# Substitutions in a minibinder against a Clp R domain-containing protein

Target, a Clp R domain-containing protein from Gammaproteobacteria: MFNRIRLRYRDMRTVSKLIAGADKQASLLGEEKPGAEHFVLSALNLEDGTAKRAFERLGADSGKFQAAVEKQYSEALSHIGMDPPSLDIQPEPIETTKTFQESQASGQDLMKKLFALKQQDKQHPLLGAHVLCAVADMQHGEVSRAFRVMGIKPEQLIRCAREEIHGDLT

Starting minibinder, 69 residues: SSPMSRRIVTLSKNLIKFRSAILSDSGLSVEEQDFRVHDAVVGVLEFFEVDVTDDLKALIRRLIAEHRQ

Computed backbone of the complex, before any changes:
């Protein structure tokens, strides 16, 4: 049982790490602004391990989520018929505006949902698995695309995430 | 200062970066962007039950100004 003051300190630290980690992931992938996919990547790196274990419960490899996100720019270029000899298939920072706009909106929406989830359950620590719950109803954008590429059914991942937050439902 | 003060400052700095990045393409003036960033940071601190005094609001304004440098 956590002291309420210690839980607040922990949750403030968790939110700080999520935002800083998402910003770092966006920068490493050549994007100025973090979106929901970068928050999922940040959640996978949290010390609580619950986001990784949610993927493991499903039998999925969380490293493939990172790979699916990393290839989004190359796939977008091939869809518009870019000249292959002129392709340096490296993402260009800052100028993928279509993806950036969706990513920032999804990141803001994710944080709003995350705080709503925490408001409903103030007695449990905010965990990486909560981020997976927050992205659950996203029908469009990079997280949804990455789940499709991986063959992940979002409802099954959410069930696994809830099991990590609240313990097994055996 | 105290561990709580450090956590408040760290969270505030991260929120400032995140909200400023979101608002950078908004078409709003810099002054309106900073006002909305300040308001958003205060709202999150209030969610965490932090007593957001006038001194803390002033600190947040200084942190926003530092971020713009």
């Amino acid at each position: 049982m956590f002291n309420r003051i210690r839980l607040r300190y922990r949750d403030m630290r968790t939110v700080s790490k999520l935002i800083a980690g998402a910003d770092k992931q966006a920068s490493l992938l050549g994007e100025e602004k973090p979106g929901a996919e970068h928050f999922v990547l940040s959640a996978l790196n949290l010390e609580d391990g619950t986001a990784k274990r949610a993927f493991e419960r499903l039998g999925a490899d969380s490293g493939k989520f990172q790979a699916a996100v990393e290839k989004q720019y190359s796939e977008a270029l091939s869809h518009i018929g870019m000249d292959p000899p002129s392709l340096d298939i490296q993402p260009e920072p800052i100028e993928t505006t279509k993806t950036f706009q969706e990513s920032q909106a999804s990141g803001q929406d994710l944080m709003k949902k995350l705080f709503a989830l925490k408001q409903q359950d103030k007695q449990h620590p905010l965990l990486g698995a909560h981020v997976l719950c927050a992205v659950a109803d996203m029908q469009h954008g990079e997280v949804s695309r990455a789940f499709r590429v991986m063959g992940i059914k979002p409802e099954q991942l959410i069930r696994c995430a809830r099991e990590e937050i609240h313990g097994d439902l055996t | 200062s105290s561990p709580m003060s450090r956590r408040i400052v760290t969270l505030s700095k991260n929120l400032i970066k995140f909200r400023s990045a979101i608002l950078s393409d908004s078409g709003l003036s810099v002054e309106e962007q900073d006002f909305r960033v300040h308001d958003a940071v205060v709202g999150v601190l209030e969610f965490f039950e932090v007593d957001v005094t006038d001194d803390l609001k002033a600190l947040i304004r200084r942190l926003i100004a530092e971020h713009r440098q």

The site is mostly helical. Target Y9, M12, V15, I19, F39, M111 and F115 form a largely nonpolar surface, bordered by polar residues including R8, R13, D23, K33 and Q108. The binder meets it with two helices and the loop after each.

All structures and binding effects described here are computed predictions, with no experiment behind them. Each design is compared with the reference, the best sequence so far, initially the starting one.

## Design 1: M4W and S5A

In binder helix 1, M4 rests against target Y9, while S5 has no stable contact. Predicted affinity is higher, and both substitutions enter the reference.

W4 stays on target Y9 and A5 remains free. Binder R7 gains contact with target M12 and R13, and binder L11 with target S16, while binder S24 loses its hydrogen bond to target K33. A broader ring or alanine's helix preference could help, but their effects are not separated.

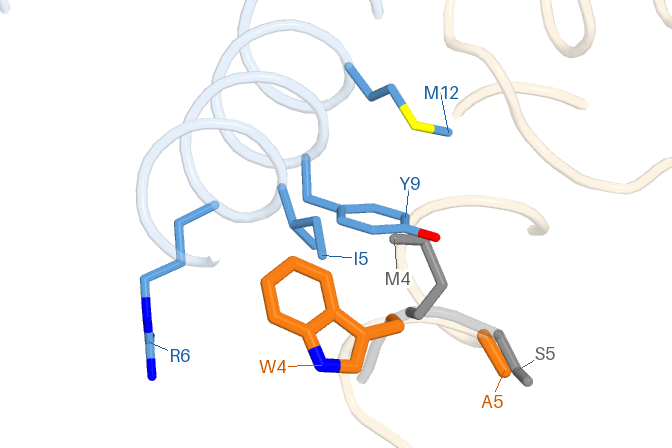
M4W and S5A with target I5, R6, Y9 and M12, showing old side chains in gray, new ones in orange and target residues in blue. Throughout, dashed lines are the polar contacts of just the one model drawn; the text counts only contacts that most of the models share.

## Design 2: K17A

Binder K17, in helix 1, lies against target D23 and forms a salt bridge with it. With alanine, predicted affinity is much lower. A17 makes no lasting contact, probably because it lacks lysine's reach and charge.

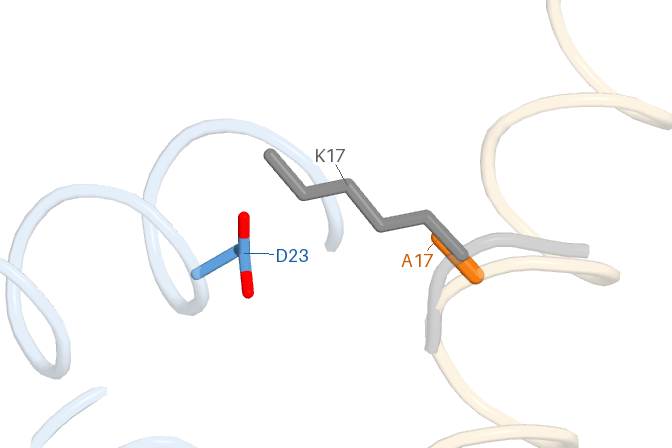
K17A beside target D23.

## Design 3: S26H

S26 sits in the binder loop after helix 1, without a steady partner on the target. Predicted affinity comes out far lower. H26 finds no partner either, and binder R7 and L11 lose contact with target M12 and S16, respectively. The local contacts do not explain this.

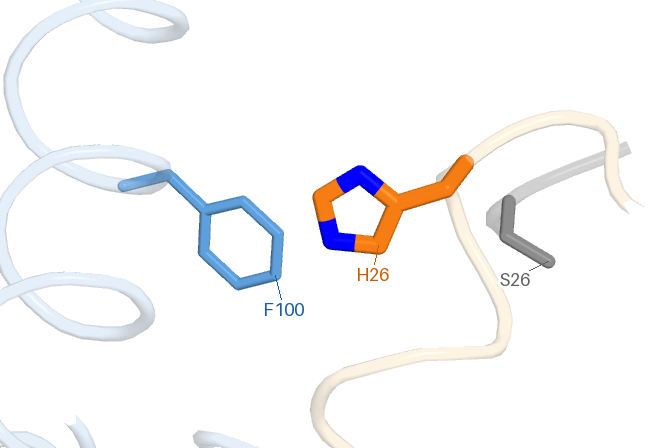
S26H with target F100.

## Design 4: E49Y and V50L

In the loop after helix 2, binder E49 forms salt bridges with target R4 and R8, and binder V50 touches target M12. The pair gives much lower predicted affinity, and the binder cannot be placed reliably. Losing an acid beside two arginines is a plausible cause, though the larger leucine may contribute.

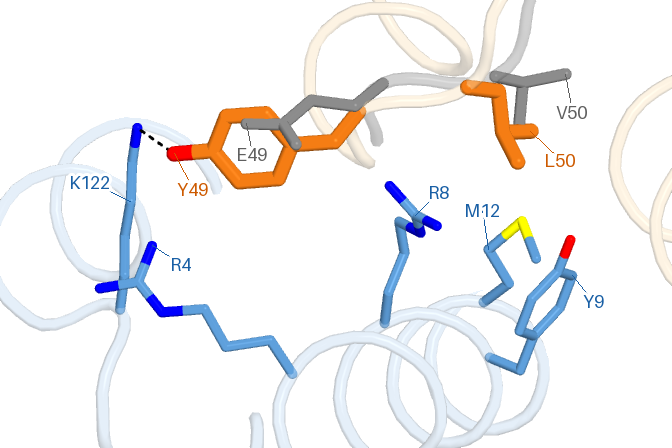
E49Y and V50L with target R4, R8, Y9, M12 and K122.

## Design 5: N14L and I22L

Along helix 1, binder N14 hydrogen-bonds to target S16 and touches target I19, while binder I22 leans on target Q108. Predicted affinity is far lower, with no dependable bound arrangement. Leucine cannot make asparagine's side-chain hydrogen bonds and branches differently from isoleucine, so either change could be responsible.

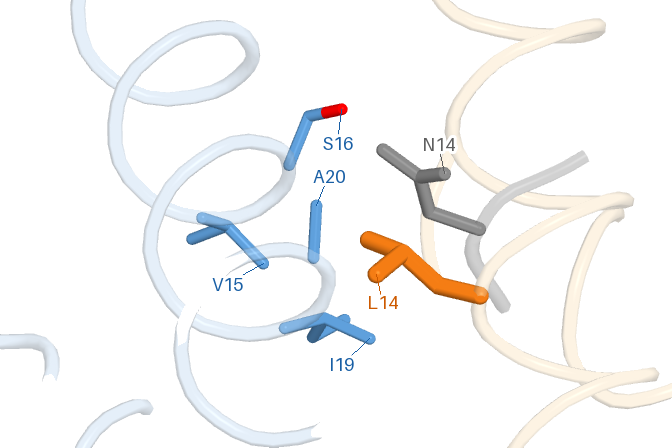
N14L overlaid on the reference pose, with target V15, S16, I19 and A20.

## Design 6: F18M

Binder F18 reaches from helix 1 into a pocket of target I19, P34, F39, G107 and M111. Methionine leaves predicted affinity much lower.

M18 retains only target I19. Binder R7 also loses target M12, and binder E49 its salt bridge to target R4. A thin, flexible chain apparently cannot fill the space the ring occupies.

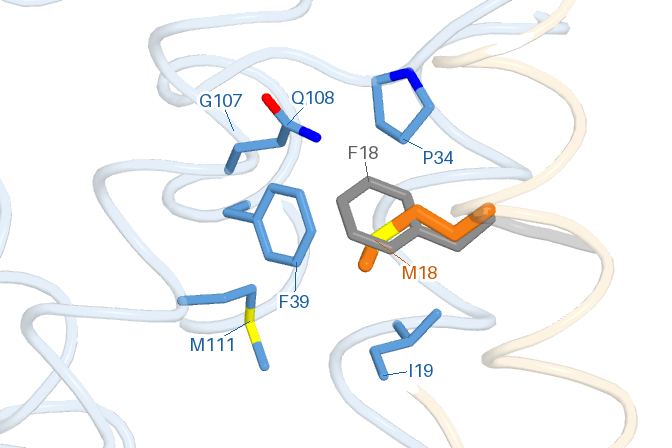
F18M among target I19, P34, F39, G107, Q108 and M111.

## Design 7: L15E and F48M

Binder L15, in helix 1, touches target I19. Binder F48, in helix 2, nestles among target D11, M12, V15 and F115, with its backbone hydrogen-bonded to target R8. Predicted affinity is much lower, and the binding geometry is uncertain. A charge beside a nonpolar surface and the loss of a ring could each be costly.

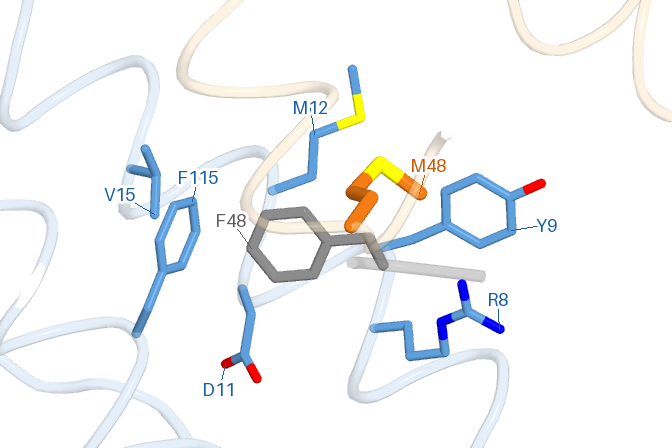
F48M with target R8, Y9, D11, M12, V15 and F115.

## Design 8: F48S

Here binder F48 changes alone, giving up the ring that meets target M12, V15 and F115. The result is far lower predicted affinity and no trustworthy placement. Serine is probably too small and polar for this patch.

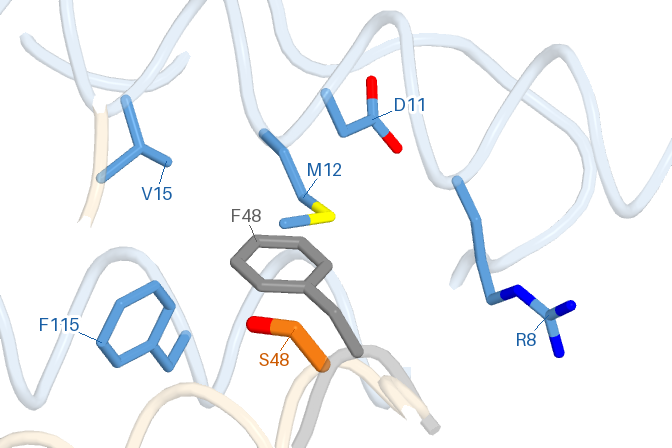
F48S overlaid on the reference pose, with target R8, D11, M12, V15 and F115.

## Design 9: F48Y

Tyrosine adds a hydroxyl to binder F48, whose ring lies among target D11, M12, V15 and F115. Predicted affinity is much lower. The complex is too uncertain to assign contacts, but the pocket may lack room or a hydrogen-bond partner for the hydroxyl.

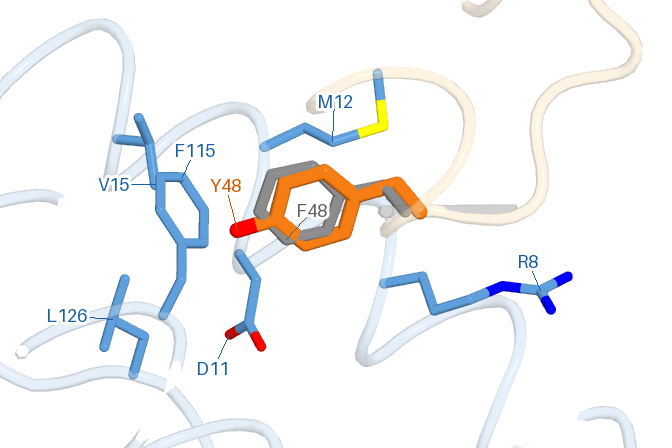
F48Y with target R8, D11, M12, V15, F115 and L126.

## Design 10: F48V

Valine puts a short, branched hydrocarbon where binder F48 meets the same pocket. Again predicted affinity is far lower, and the pose is unresolved. Together with serine and tyrosine, this suggests that the pocket needs phenylalanine's shape as well as its nonpolar character.

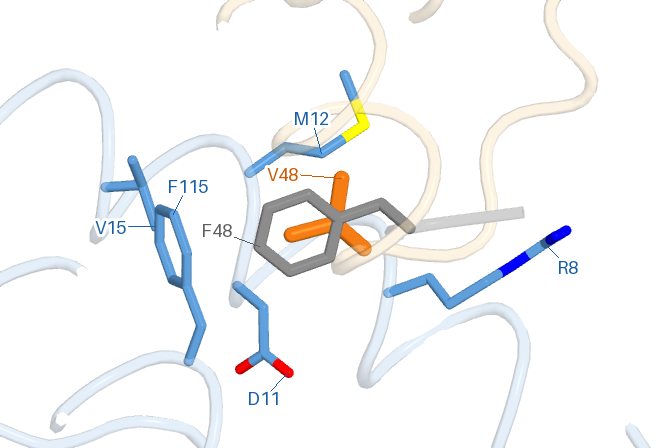
F48V with target R8, D11, M12, V15 and F115.

## Design 11: R19E

Binder R19, in helix 1, only grazes target Q108. Reversing its charge gives higher predicted affinity, and R19E joins M4W and S5A in the reference. E19 hydrogen-bonds to target Q108, whose amide can donate to a carboxylate. That added bond likely explains the gain.

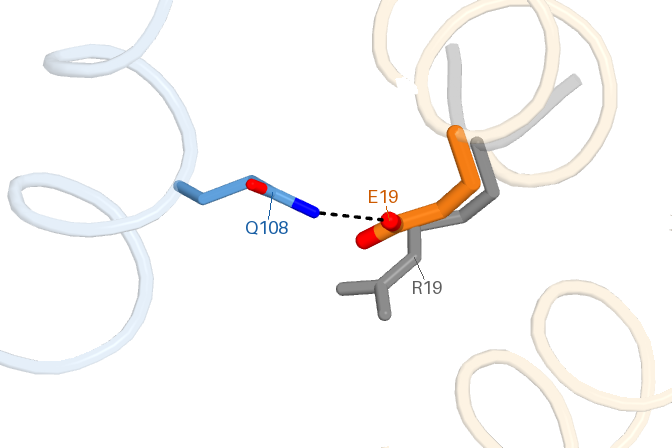
R19E beside target Q108.

## Design 12: W4M and E19A

In the reference, binder W4 contacts target Y9 and M12, and binder E19 bonds to target Q108. With both replaced, predicted affinity is much lower.

M4 keeps both partners, but A19 has none, and binder R7 loses target M12. The contacts point toward position 19, although the pair does not isolate it.

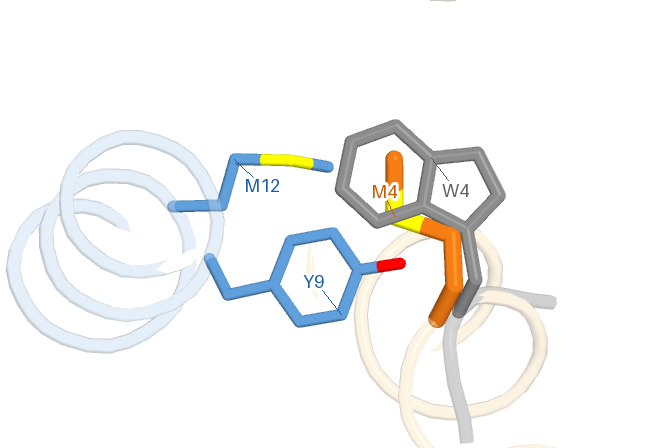
W4M with target Y9 and M12.

## Design 13: W4M and I8T

Binder W4 lies on target Y9 and M12, while binder I8, a helical turn away, just brushes target M12. Predicted affinity is essentially unchanged, and the reference stays as it is.

M4 contacts target M12, and T8 remains marginal. Unless the two effects cancel, both positions have some latitude, which casts further suspicion on E19A in design 12.

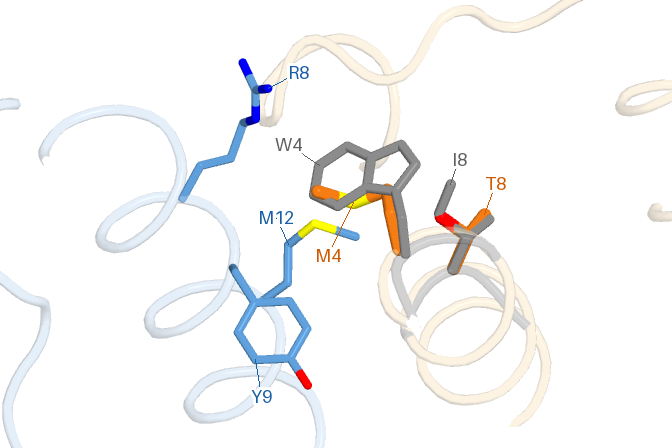
W4M and I8T with target R8, Y9 and M12.

## Design 14: I22L and L45W

Binder I22 rests on target Q108, and binder L45, in helix 2, scarcely reaches target M12. This design has far lower predicted affinity and no reliable docking. Tryptophan may crowd the interface or the binder's own core. I22L is also suspect, given design 5, but neither design tests it alone.

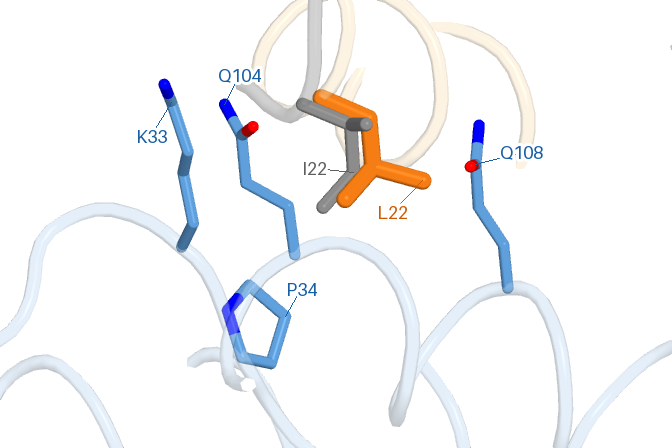
I22L with target K33, P34, Q104 and Q108.

## Design 15: E19G

Glycine removes the side chain through which binder E19 hydrogen-bonds to target Q108. Predicted affinity is much lower.

G19 has no stable contact, and binder I22 also loses target Q108, although binder K17 regains a salt bridge to target D23. The lost contacts probably matter, and glycine may also loosen helix 1.

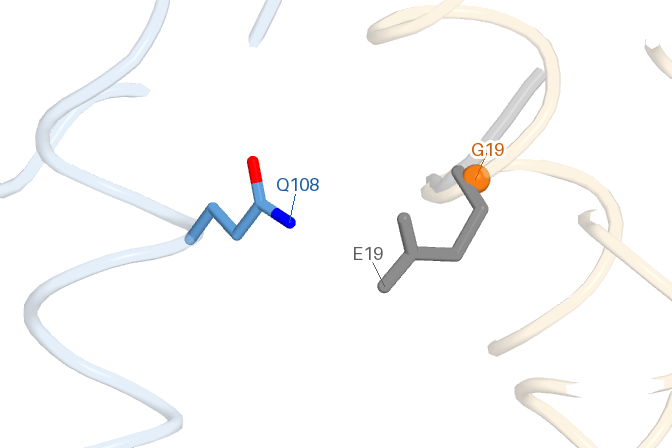
E19G beside target Q108.

## Design 16: R7L

Binder R7, in helix 1, lies against target Y9, M12 and R13 and hydrogen-bonds to the backbone of target Y9. Its positive charge sits near that of target R13. Predicted affinity is higher with leucine, and R7L is carried forward.

L7 keeps the same neighbors without the hydrogen bond. It likely preserves the useful packing while relieving charge repulsion.

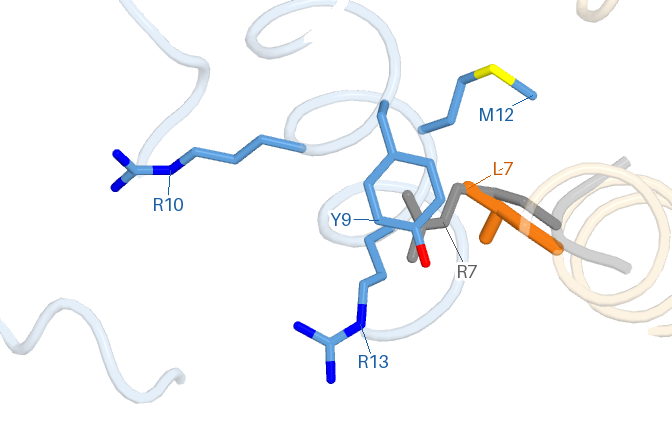
R7L with target Y9, R10, M12 and R13.

## Design 17: D25N and F47G

Binder loop residue D25 forms a salt bridge with target K33, and binder F47, in helix 2, lies against target F115 and K118. Predicted affinity is lower, so neither substitution is kept.

N25 only skims target E32 and K33, and G47 hardly meets target Q119. The missing charge, the missing ring and a more flexible helix may all contribute.

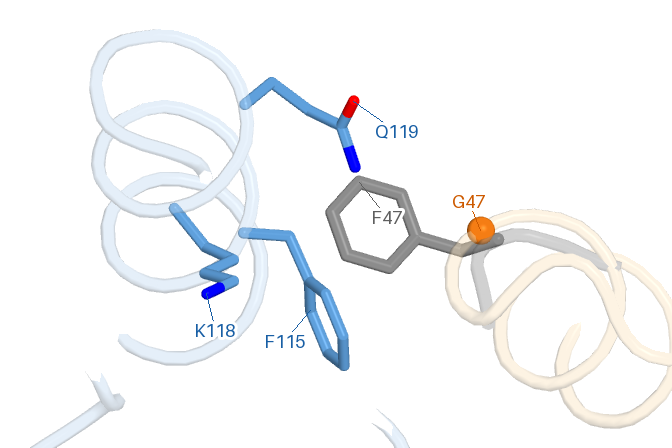
F47G with target F115, K118 and Q119.

## The resulting sequence

Design 16 ranks best overall. It carries M4W, S5A, R7L and R19E, and its predicted affinity is much higher than that of the start, with a confidently modelled interface.

Final binder: SSPWARLIVTLSKNLIKFESAILSDSGLSVEEQDFRVHDAVVGVLEFFEVDVTDDLKALIRRLIAEHRQ

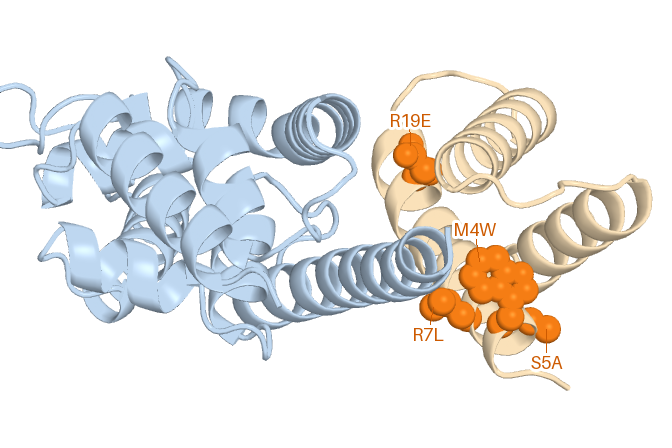
The whole final complex, with the target in pale blue, the binder in pale orange and the side chains from M4W, S5A, R7L and R19E as orange spheres.

## What this target wants from a binder

The predictions favor two phenylalanine anchors: binder F18 in the pocket around target I19, P34, F39 and M111, and binder F48 against target M12, V15 and F115. Binder L11, L15, V44 and F47 extend the nonpolar face, though none is tested alone. At binder position 7, near target R13, leucine is preferred to arginine. Positions 4 and 8 appear more permissive.

Around that face, the predictions favor polar side chains that reach a matching partner, most clearly binder K17 at target D23 and binder E19 at target Q108. Support for binder N14, D25 and E49, which meet target S16, K33 and R8 respectively, is weaker because it comes from paired substitutions.

The changes to avoid are replacing either anchor, even F48 with tyrosine, shortening the side chains at binder positions 17 and 19, and placing positive charge beside target R13. As S26H shows, a position without target contacts can still matter greatly to predicted affinity.